User: The target is a bacterial helix-turn-helix transcriptional regulator: MAANPELEKFGKQLRKLRKTRELSQEKLAELTGLHRTYIGGIERGERNVSLVNIVRLAKALSVSPSELLKQIE

The starting binder is an antibody Fv: VH: EVQLVQSGAEVKKPGSSVKVSCKASGGTLSYHIISWVRQAPGQGLEWMGGIYTSLGKANYAQKFQGRVTITADESTSTAYMELSSLRSEDTAVYYCAREGDSRWYLGSWGQGTLVTVSS VL: NFMLTQPHSVSESPGKTVTISCTRSSGSISSNYVYWYQQRPGSAPTTVIYRNNQRPSGVPDRFSGSIDSSSNSASLTISGLKTEDEADYYCQSLDSSKDVVVFGGGTKLTVL

Backbone model:
Amino acid sequence: MAANPELEKFGKQLRKLRKTRELSQEKLAELTGLHRTYIGGIERGERNVSLVNIVRLAKALSVSPSELLKQIE
Amino acid sequence: EVQLVQSGAEVKKPGSSVKVSCKASGGTLSYHIISWVRQAPGQGLEWMGGIYTSLGKANYAQKFQGRVTITADESTSTAYMELSSLRSEDTAVYYCAREGDSRWYLGSWGQGTLVTVSS
Amino acid sequence: NFMLTQPHSVSESPGKTVTISCTRSSGSISSNYVYWYQQRPGSAPTTVIYRNNQRPSGVPDRFSGSIDSSSNSASLTISGLKTEDEADYYCQSLDSSKDVVVFGGGTKLTVL
Repeated sequence: MAANPELEKFGKQLRKLRKTRELSQEKLAELTGLHRTYIGGIERGERNVSLVNIVRLAKALSVSPSELLKQIE
Repeated sequence: EVQLVQSGAEVKKPGSSVKVSCKASGGTLSYHIISWVRQAPGQGLEWMGGIYTSLGKANYAQKFQGRVTITADESTSTAYMELSSLRSEDTAVYYCAREGDSRWYLGSWGQGTLVTVSS
Repeated sequence: NFMLTQPHSVSESPGKTVTISCTRSSGSISSNYVYWYQQRPGSAPTTVIYRNNQRPSGVPDRFSGSIDSSSNSASLTISGLKTEDEADYYCQSLDSSKDVVVFGGGTKLTVL
């Protein structure tokens, strides 16, 4: 998948929030039921994450979904 | 600012169970972690477990695994902690706490619920 | 799990400075954030330091937190002690591998 600025911004924000919340990719995968490599791909901007998965990530990170989207303006 | 209001003090017999409630007002439990922490008389703080409220997933301290159940009801903004097979050493003040803006930072605390276990 | 060890008690005179240590038994103190709570008798704990060295709104700047990697410890420092600072103080960190909260044993601060 070619680079996409929105996916890169989302991926960077996800990584930032995950690290601030002291979560490994493996732990976030466990909480969300997503595969760790899928989370890695999202963070690198390589995956077009679905709305349902954005909400699942937000629940596991204990942030509102809007916080995950904050850098996309 | 969120306020956490807990259910009232309880007196229980050994072998019974207790269920303490923790209701949020002025805020929400959704997209938060709620922890339960107890403190026996003259003793320190002891984390019992917590729940990712919107996932419905609870995590427990090993000491309490199998005796404690933590749940949340987002529609009523209320979390619950149930401790079973009570013993006299379970006499303590039980606190709920909501995560602040950082995970596992216990930013808002309930007033505490005294549970006394005596025969 | 790792343990967080605090002195059982500390005392100091009003106007002086006290430091309360919190030493991590295994793994690095820098691996996870340290939080500090104050608890007065009969009351729920309140936060005085979060994420190692940050003060919540309303906490005076005479409260400060620090990390010392060489001693594998965190410290809470209270300068300009007031009698109202007499309380129990707990450090707390996360064991992120087990997703569990670890409290220190608590330190009773007496202001004489």

Where do they meet?

Advisor: Numbering runs sequentially along each chain, not by an antibody scheme. CDR-H1 and CDR-H2 cover target Leu31 and the stretch from Ala58 to Pro65. CDR-H3 and the VL loops gather around target Arg21, Glu22 and Leu23, where a helix gives way to a loop, and reach nearby Lys27. Every structure and change in binding described here is predicted, not measured.

User: VH Leu55 rests against target Leu31, Lys59 and Ala60, while VL Arg51 grazes target Thr20. Would a mutant with VH p.Leu55Asp and VL p.Arg51Gln be a stronger or weaker candidate?

Advisor: Far weaker, the prediction suggests, and no reliable pose emerges. Putting a charge against a largely nonpolar patch is the likely problem, though the two replacements cannot be separated.

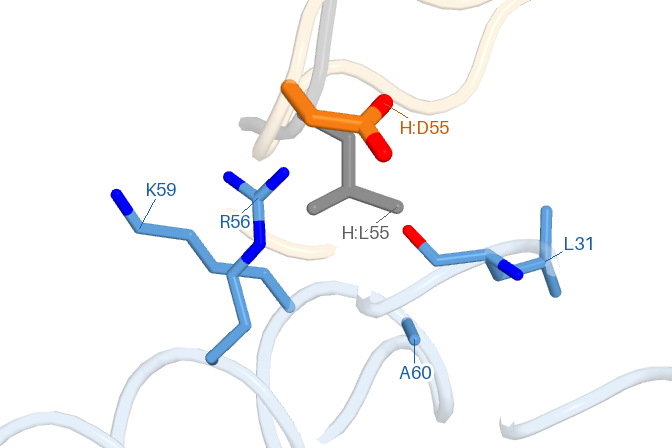
VH p.Leu55Asp is overlaid on the earlier pose, with the old side chain gray, the new one orange, and target Leu31, Arg56, Lys59 and Ala60 blue. In every panel, a dashed line is a polar contact in that particular model; the text follows the consensus of the predictions, so the two can differ.

User: VL Tyr33 lies against target Glu22 and hydrogen-bonds to it through its own backbone. VL Val100 has no steady contact. Are VL p.Tyr33Phe and VL p.Val100Leu bad news for binding?

Advisor: Neither good nor bad: predicted binding is about the same, so the starting design remains the current lead. VL Phe33 keeps both interactions, suggesting the hydroxyl is dispensable, and VL Leu100 stays off the target. Elsewhere, VH Lys57 loses its hydrogen bond to the backbone of target Glu30.

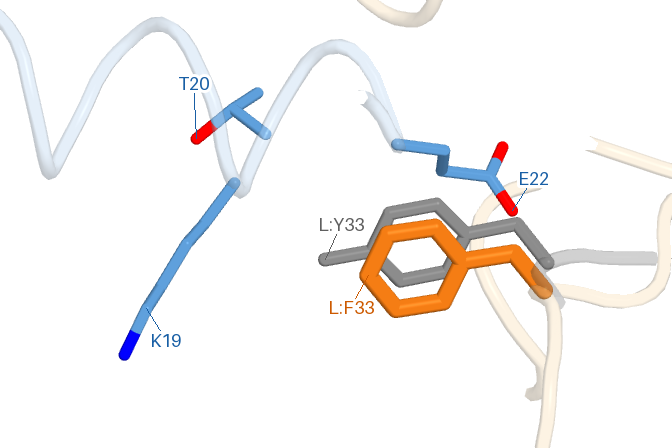
VL p.Tyr33Phe is shown with target Lys19, Thr20 and Glu22.

User: VH Ser54 sits against target Lys59, and VL Tyr33 against target Glu22. Should VH p.Ser54Asp with VL p.Tyr33Lys count as a gain-of-binding mutant?

Advisor: No, it is predicted to lose binding heavily, and its placement is uncertain. Lysine may be a poor substitute for a flat ring, or aspartate may be costly to bury even beside a positive residue.

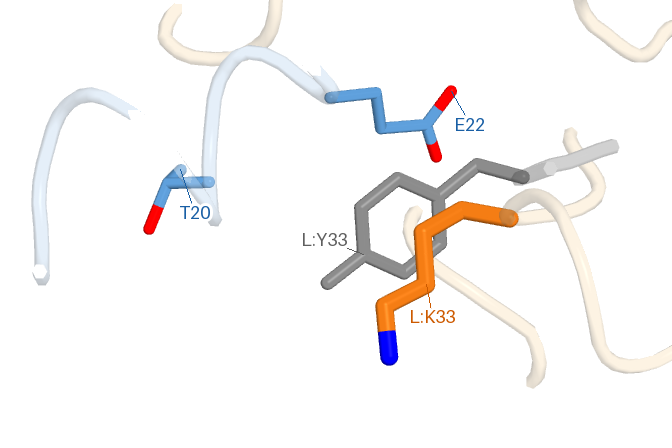
VL p.Tyr33Lys appears beside target Thr20 and Glu22.

User: Consider VH p.Leu55Tyr, at the patch of target Leu31, Lys59 and Ala60, together with VL p.Tyr33Lys, at target Glu22. Do they raise, lower or preserve binding?

Advisor: They sharply lower predicted binding, leaving no dependable pose. Tyrosine may be too bulky for the leucine's place, but VL Lys33 occurs in the previous mutant too and could alone be responsible.

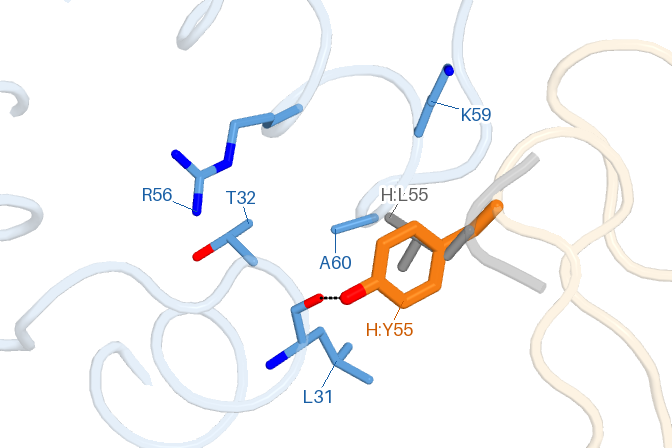
VH p.Leu55Tyr is shown among target Leu31, Thr32, Arg56, Lys59 and Ala60.

User: VH p.Leu55Gln changes the same packing leucine, and VL p.Ser31Asn changes a serine that brushes target Glu22. Is this a stronger or weaker candidate?

Advisor: Much weaker, as modelled, again without a trustworthy pose. Glutamine is uncharged and near leucine in size, so if VH position 55 drives the loss, polarity may be enough to spoil the fit.

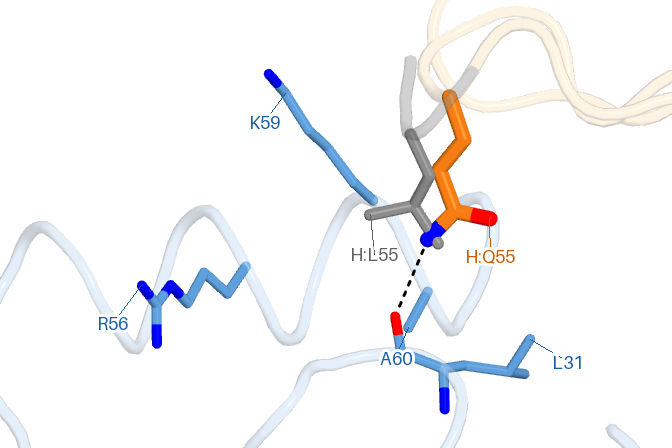
VH p.Leu55Gln appears with target Leu31, Arg56, Lys59 and Ala60.

User: VH Glu99 forms a salt bridge with target Arg21, while VL Ser97 makes no lasting contact. Are VH p.Glu99Asp and VL p.Ser97Asp bad news?

Advisor: No, they are good news for predicted binding, and both enter the current lead. The shorter VH Asp99 loses the salt bridge and only grazes target Ser62, VL Asp97 finds no steady partner, and VH Lys57 loses its bond to target Glu30. These contacts do not explain the gain.

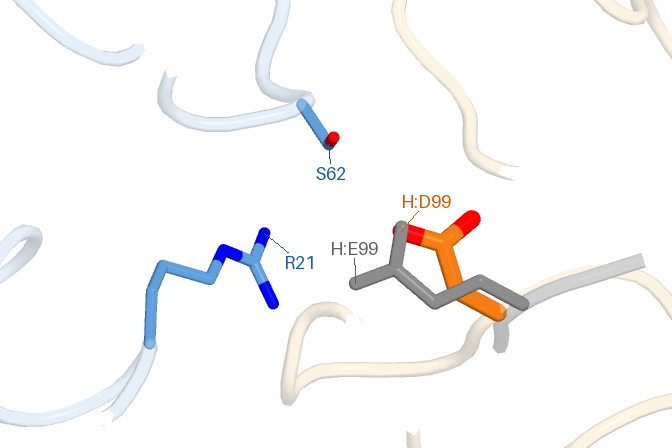
VH p.Glu99Asp is shown with target Arg21 and Ser62.

User: VH Leu55 now rests on target Lys59 and Ala60, and the backbone of VH Asp101 hydrogen-bonds to target Arg21. Is VH p.Leu55Asp with VH p.Asp101Trp a gain-of-binding mutant?

Advisor: No, the computed loss is large, with no credible pose. Charge at the nonpolar patch is again a suspect, although a bulky tryptophan could also distort CDR-H3.

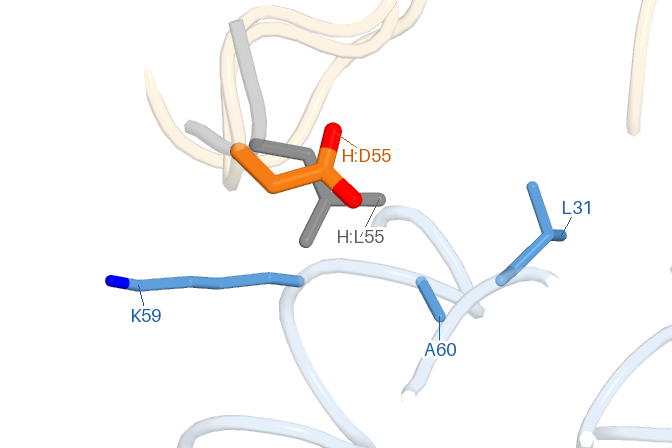
VH p.Leu55Asp is overlaid on the earlier pose beside target Leu31, Lys59 and Ala60.

User: VL Tyr33 contacts target Glu22, and VL Asp99 packs against target Lys27 in a salt bridge. Do VL p.Tyr33His and VL p.Asp99Gly raise, lower or preserve binding?

Advisor: They lower it in the prediction. VL His33 keeps its contacts and adds a hydrogen bond to target Glu22, but VL Gly99 lets go of the target. VH Gly100 also loses a hydrogen bond to target Arg21, and VH Arg103 loses its bonds to the target backbone. The missing salt bridge and loosened CDR-H3 probably outweigh the new bond.

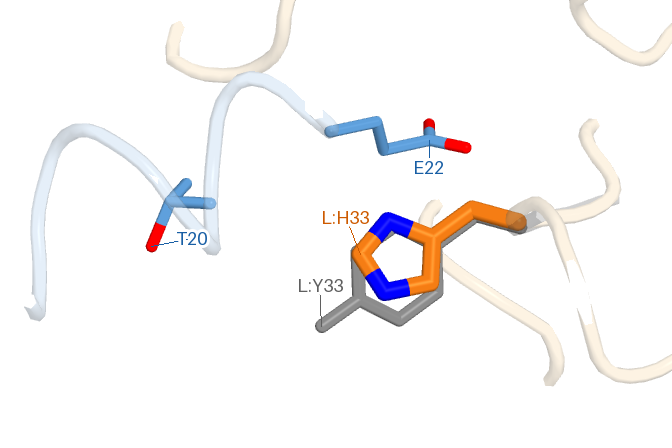
VL p.Tyr33His appears beside target Thr20 and Glu22.

User: VH Tyr31 spreads across target Ala58, Lys59, Val63, Ser64 and Pro65, while VH Tyr52 leans on target Leu31. Would VH p.Tyr31Ile with VH p.Tyr52Asp be stronger or weaker?

Advisor: Far weaker, by the prediction, and the complex has no well-defined arrangement. Isoleucine probably cannot cover the ring's broad footprint, and aspartate is a poor partner for a leucine. Either could account for the loss.

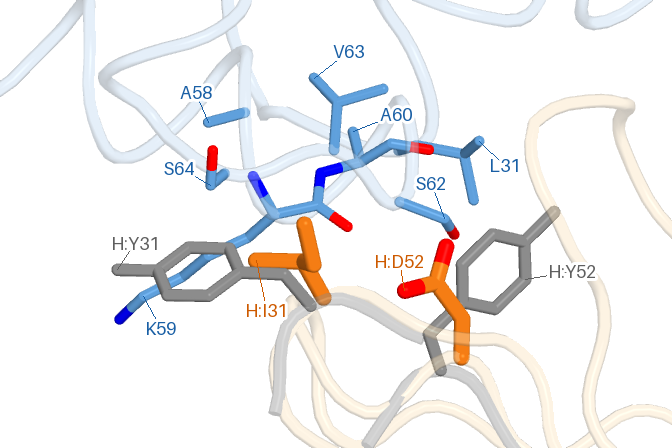
VH p.Tyr31Ile and p.Tyr52Asp are overlaid on the earlier pose near target Leu31, Ala58, Lys59 and Val63.

User: VH Arg103 hydrogen-bonds to the backbone of target Arg21 and Glu22 and lies against Arg21 and Leu23. VL Ser96 skims target Glu22. Are VH p.Arg103Thr and VL p.Ser96His bad news?

Advisor: Yes, very bad news for modelled binding. The pose shifts, VH Thr103 keeps only the contacts with target Arg21, and VL His96 has no steady partner. VL Asn32 loses its bond to target Glu22, and VL Asp99 its packing against target Lys27. Threonine likely lacks the reach to span this turn.

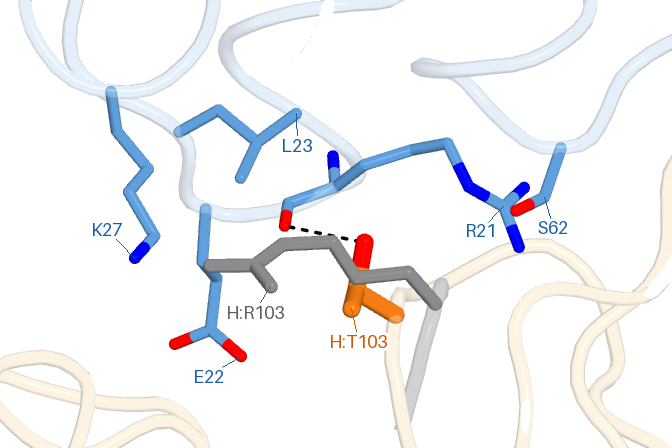
VH p.Arg103Thr is shown with target Arg21, Glu22, Leu23, Lys27 and Ser62.

User: VH His32 grazes target Ser62, and VH Ser102 hydrogen-bonds to the backbone of target Thr20. Should VH p.His32Met with VH p.Ser102Gly count as a gain of binding?

Advisor: Yes, the mutant gains predicted binding and becomes the current lead. VH Met32 still just grazes target Ser62, while VH Gly102 gives up the hydrogen bond and brushes target Thr20 and Arg21. VH Asp99 now bonds to target Ser62 and VL Tyr33 meets target Thr20, though VH Gly100 loses its bond to target Arg21. The loops may settle differently, but neither replacement can be credited alone.

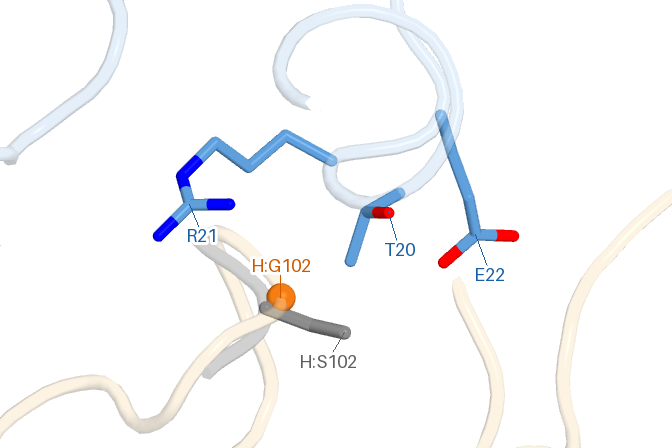
VH p.Ser102Gly appears with target Thr20, Arg21 and Glu22.

User: VH Leu55 touches target Lys59 and Ala60, and VL Asn32 hydrogen-bonds to target Glu22. Consider VH p.Leu55Phe with VL p.Asn32Tyr. Does binding rise, fall or hold?

Advisor: It is predicted to fall steeply. VH Phe55 keeps that packing and also reaches target Leu31, but VL Tyr32 hardly meets target Glu22. The newly gained contacts with target Ser62 and Thr20 disappear. Losing the asparagine's hydrogen bond is a plausible cause, although phenylalanine's bulk may contribute.

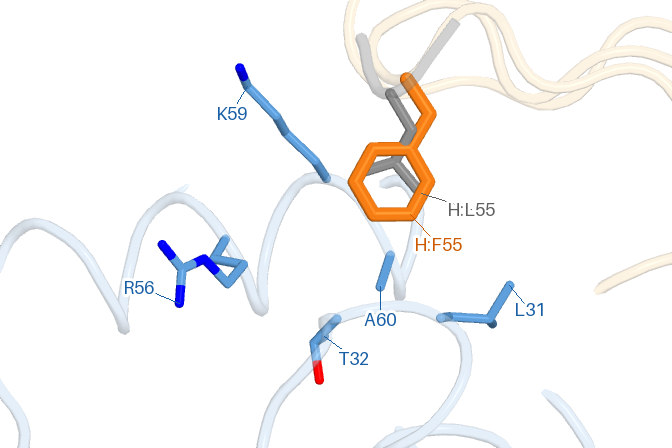
VH p.Leu55Phe is shown among target Leu31, Thr32, Arg56, Lys59 and Ala60.

User: VH Arg103 holds the backbone of target Arg21 and Glu22, and VL Asn32 bonds to that glutamate. Would VH p.Arg103Lys with VL p.Asn32Asp be stronger or weaker?

Advisor: Much weaker, as computed. VH Lys103 lies against both target residues without the hydrogen bonds, and VL Asp32 disengages. VL Tyr33 and VL Arg51 gain bonds to target Glu22 and Thr20 respectively, but VH Asp99 and VH Asp101 lose theirs, and VL Tyr33 leaves target Thr20. Lysine probably cannot reproduce arginine's branched hydrogen bonding, and aspartate may repel the glutamate.

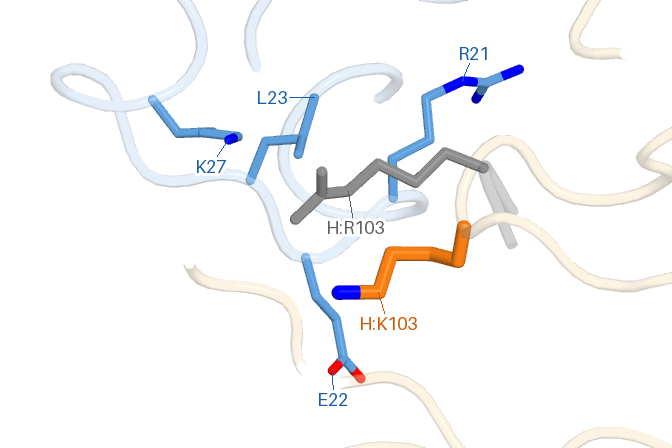
VH p.Arg103Lys appears with target Arg21, Glu22, Leu23 and Lys27.

User: VH Gly102 lightly touches target Thr20 and Arg21, and VL Leu94 presses on target Glu22. Is the reversion VH p.Gly102Ser with VL p.Leu94Ser bad news?

Advisor: No, it is good news: predicted binding improves, making this the current lead. VH Ser102 regains its bond to the backbone of target Thr20, while VL Ser94 only skims target Glu22. Target Arg21 gains a salt bridge with VH Asp99 and a bond to the VH Gly100 backbone, and VL Ser96 bonds to the backbone of target Glu22. VH Asp99 gives up target Ser62, and VL Tyr33 gives up target Thr20. The smaller VL residue may let neighboring polar groups close in, though its effect is not isolated.

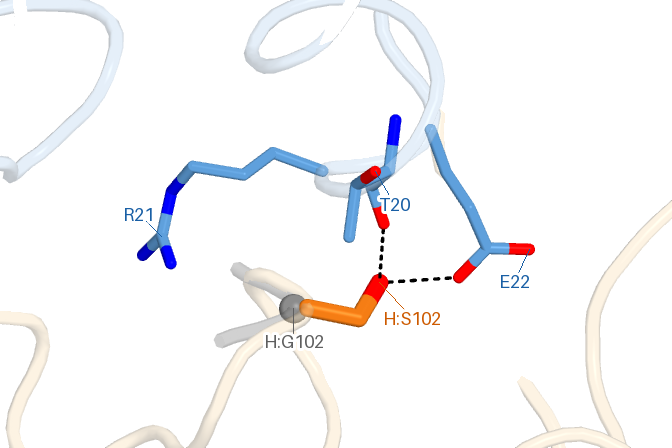
VH p.Gly102Ser is shown with target Thr20, Arg21 and Glu22.

User: VH Tyr52 rests on target Leu31, and VH Ser54 on target Lys59. Is VH p.Tyr52Thr with VH p.Ser54Asp a gain-of-binding mutant?

Advisor: No, a large loss is predicted, and no pose is convincing. Removing a ring while adding a charge probably undermines CDR-H2's packing, in keeping with the earlier mutants at these positions.

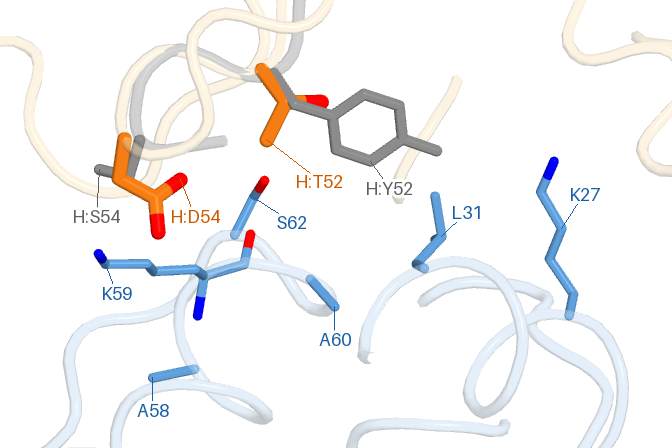
VH p.Tyr52Thr and p.Ser54Asp are overlaid on the earlier pose near target Lys27, Leu31, Lys59 and Ala60.

User: VH Ser54 adjoins target Lys59, and VH Ser102 bonds to target Thr20. Do VH p.Ser54Tyr and VH p.Ser102Asp raise, lower or preserve binding?

Advisor: They greatly lower modelled binding, leaving the pose unresolved. Tyrosine may crowd a space suited to serine, and aspartate cannot normally donate a hydrogen bond to a backbone carbonyl.

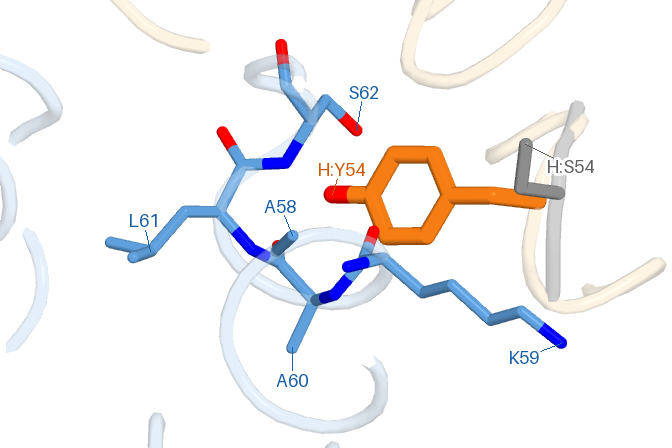
VH p.Ser54Tyr is overlaid on the earlier pose beside target Ala58 through Ser62.

User: Which design comes out best, and what does this target want from a binder?

Advisor: The best design is the current lead: VH: EVQLVQSGAEVKKPGSSVKVSCKASGGTLSYMIISWVRQAPGQGLEWMGGIYTSLGKANYAQKFQGRVTITADESTSTAYMELSSLRSEDTAVYYCARDGDSRWYLGSWGQGTLVTVSS VL: NFMLTQPHSVSESPGKTVTISCTRSSGSISSNYVYWYQQRPGSAPTTVIYRNNQRPSGVPDRFSGSIDSSSNSASLTISGLKTEDEADYYCQSSDSDKDVVVFGGGTKLTVL

It carries VH p.His32Met, VH p.Glu99Asp, VL p.Leu94Ser and VL p.Ser97Asp. Its predicted binding is far better than the starting design's, and its interface is modelled with confidence.

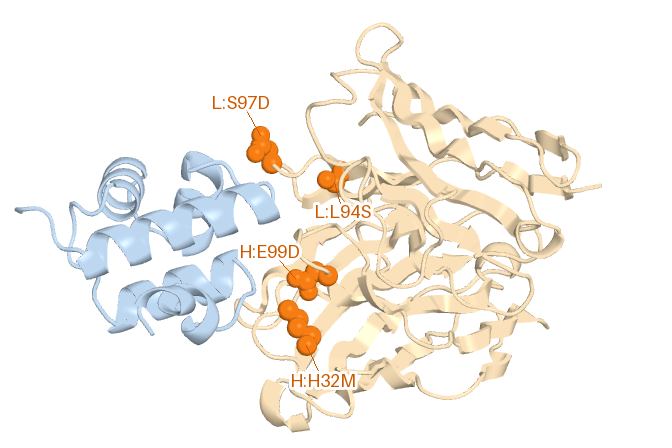
The final complex shows the target in pale blue, the binder in pale orange, and side chains that differ from the start as orange spheres.

The predictions favor a nonpolar grip beside a polar network. For the grip on target Leu31 and Ala58 to Pro65, they favor aromatic rings at VH Tyr31 and Tyr52, a small VH Ser54 and an aliphatic VH Leu55.

Around target Thr20 to Glu22, they favor a short acid at VH Asp99 facing target Arg21, backbone bonds from VH Gly100 and Asp101, and the long reach of VH Arg103. Serine or glycine suits VH position 102. Target Glu22 is best met by the neutral amide of VL Asn32, tyrosine or phenylalanine at VL position 33, and serines at VL positions 94 and 96. VL Asp99 supplies the acid for target Lys27, which also bonds to the backbone of VL Asp97.

They disfavor polar or bulkier residues at VH position 55, charge or bulk at VH position 54, an acid at VH position 102, and removal of the contacting rings, VH Arg103, VL Asn32 or VL Asp99. Because the replacements come in pairs, each single-position preference remains an inference.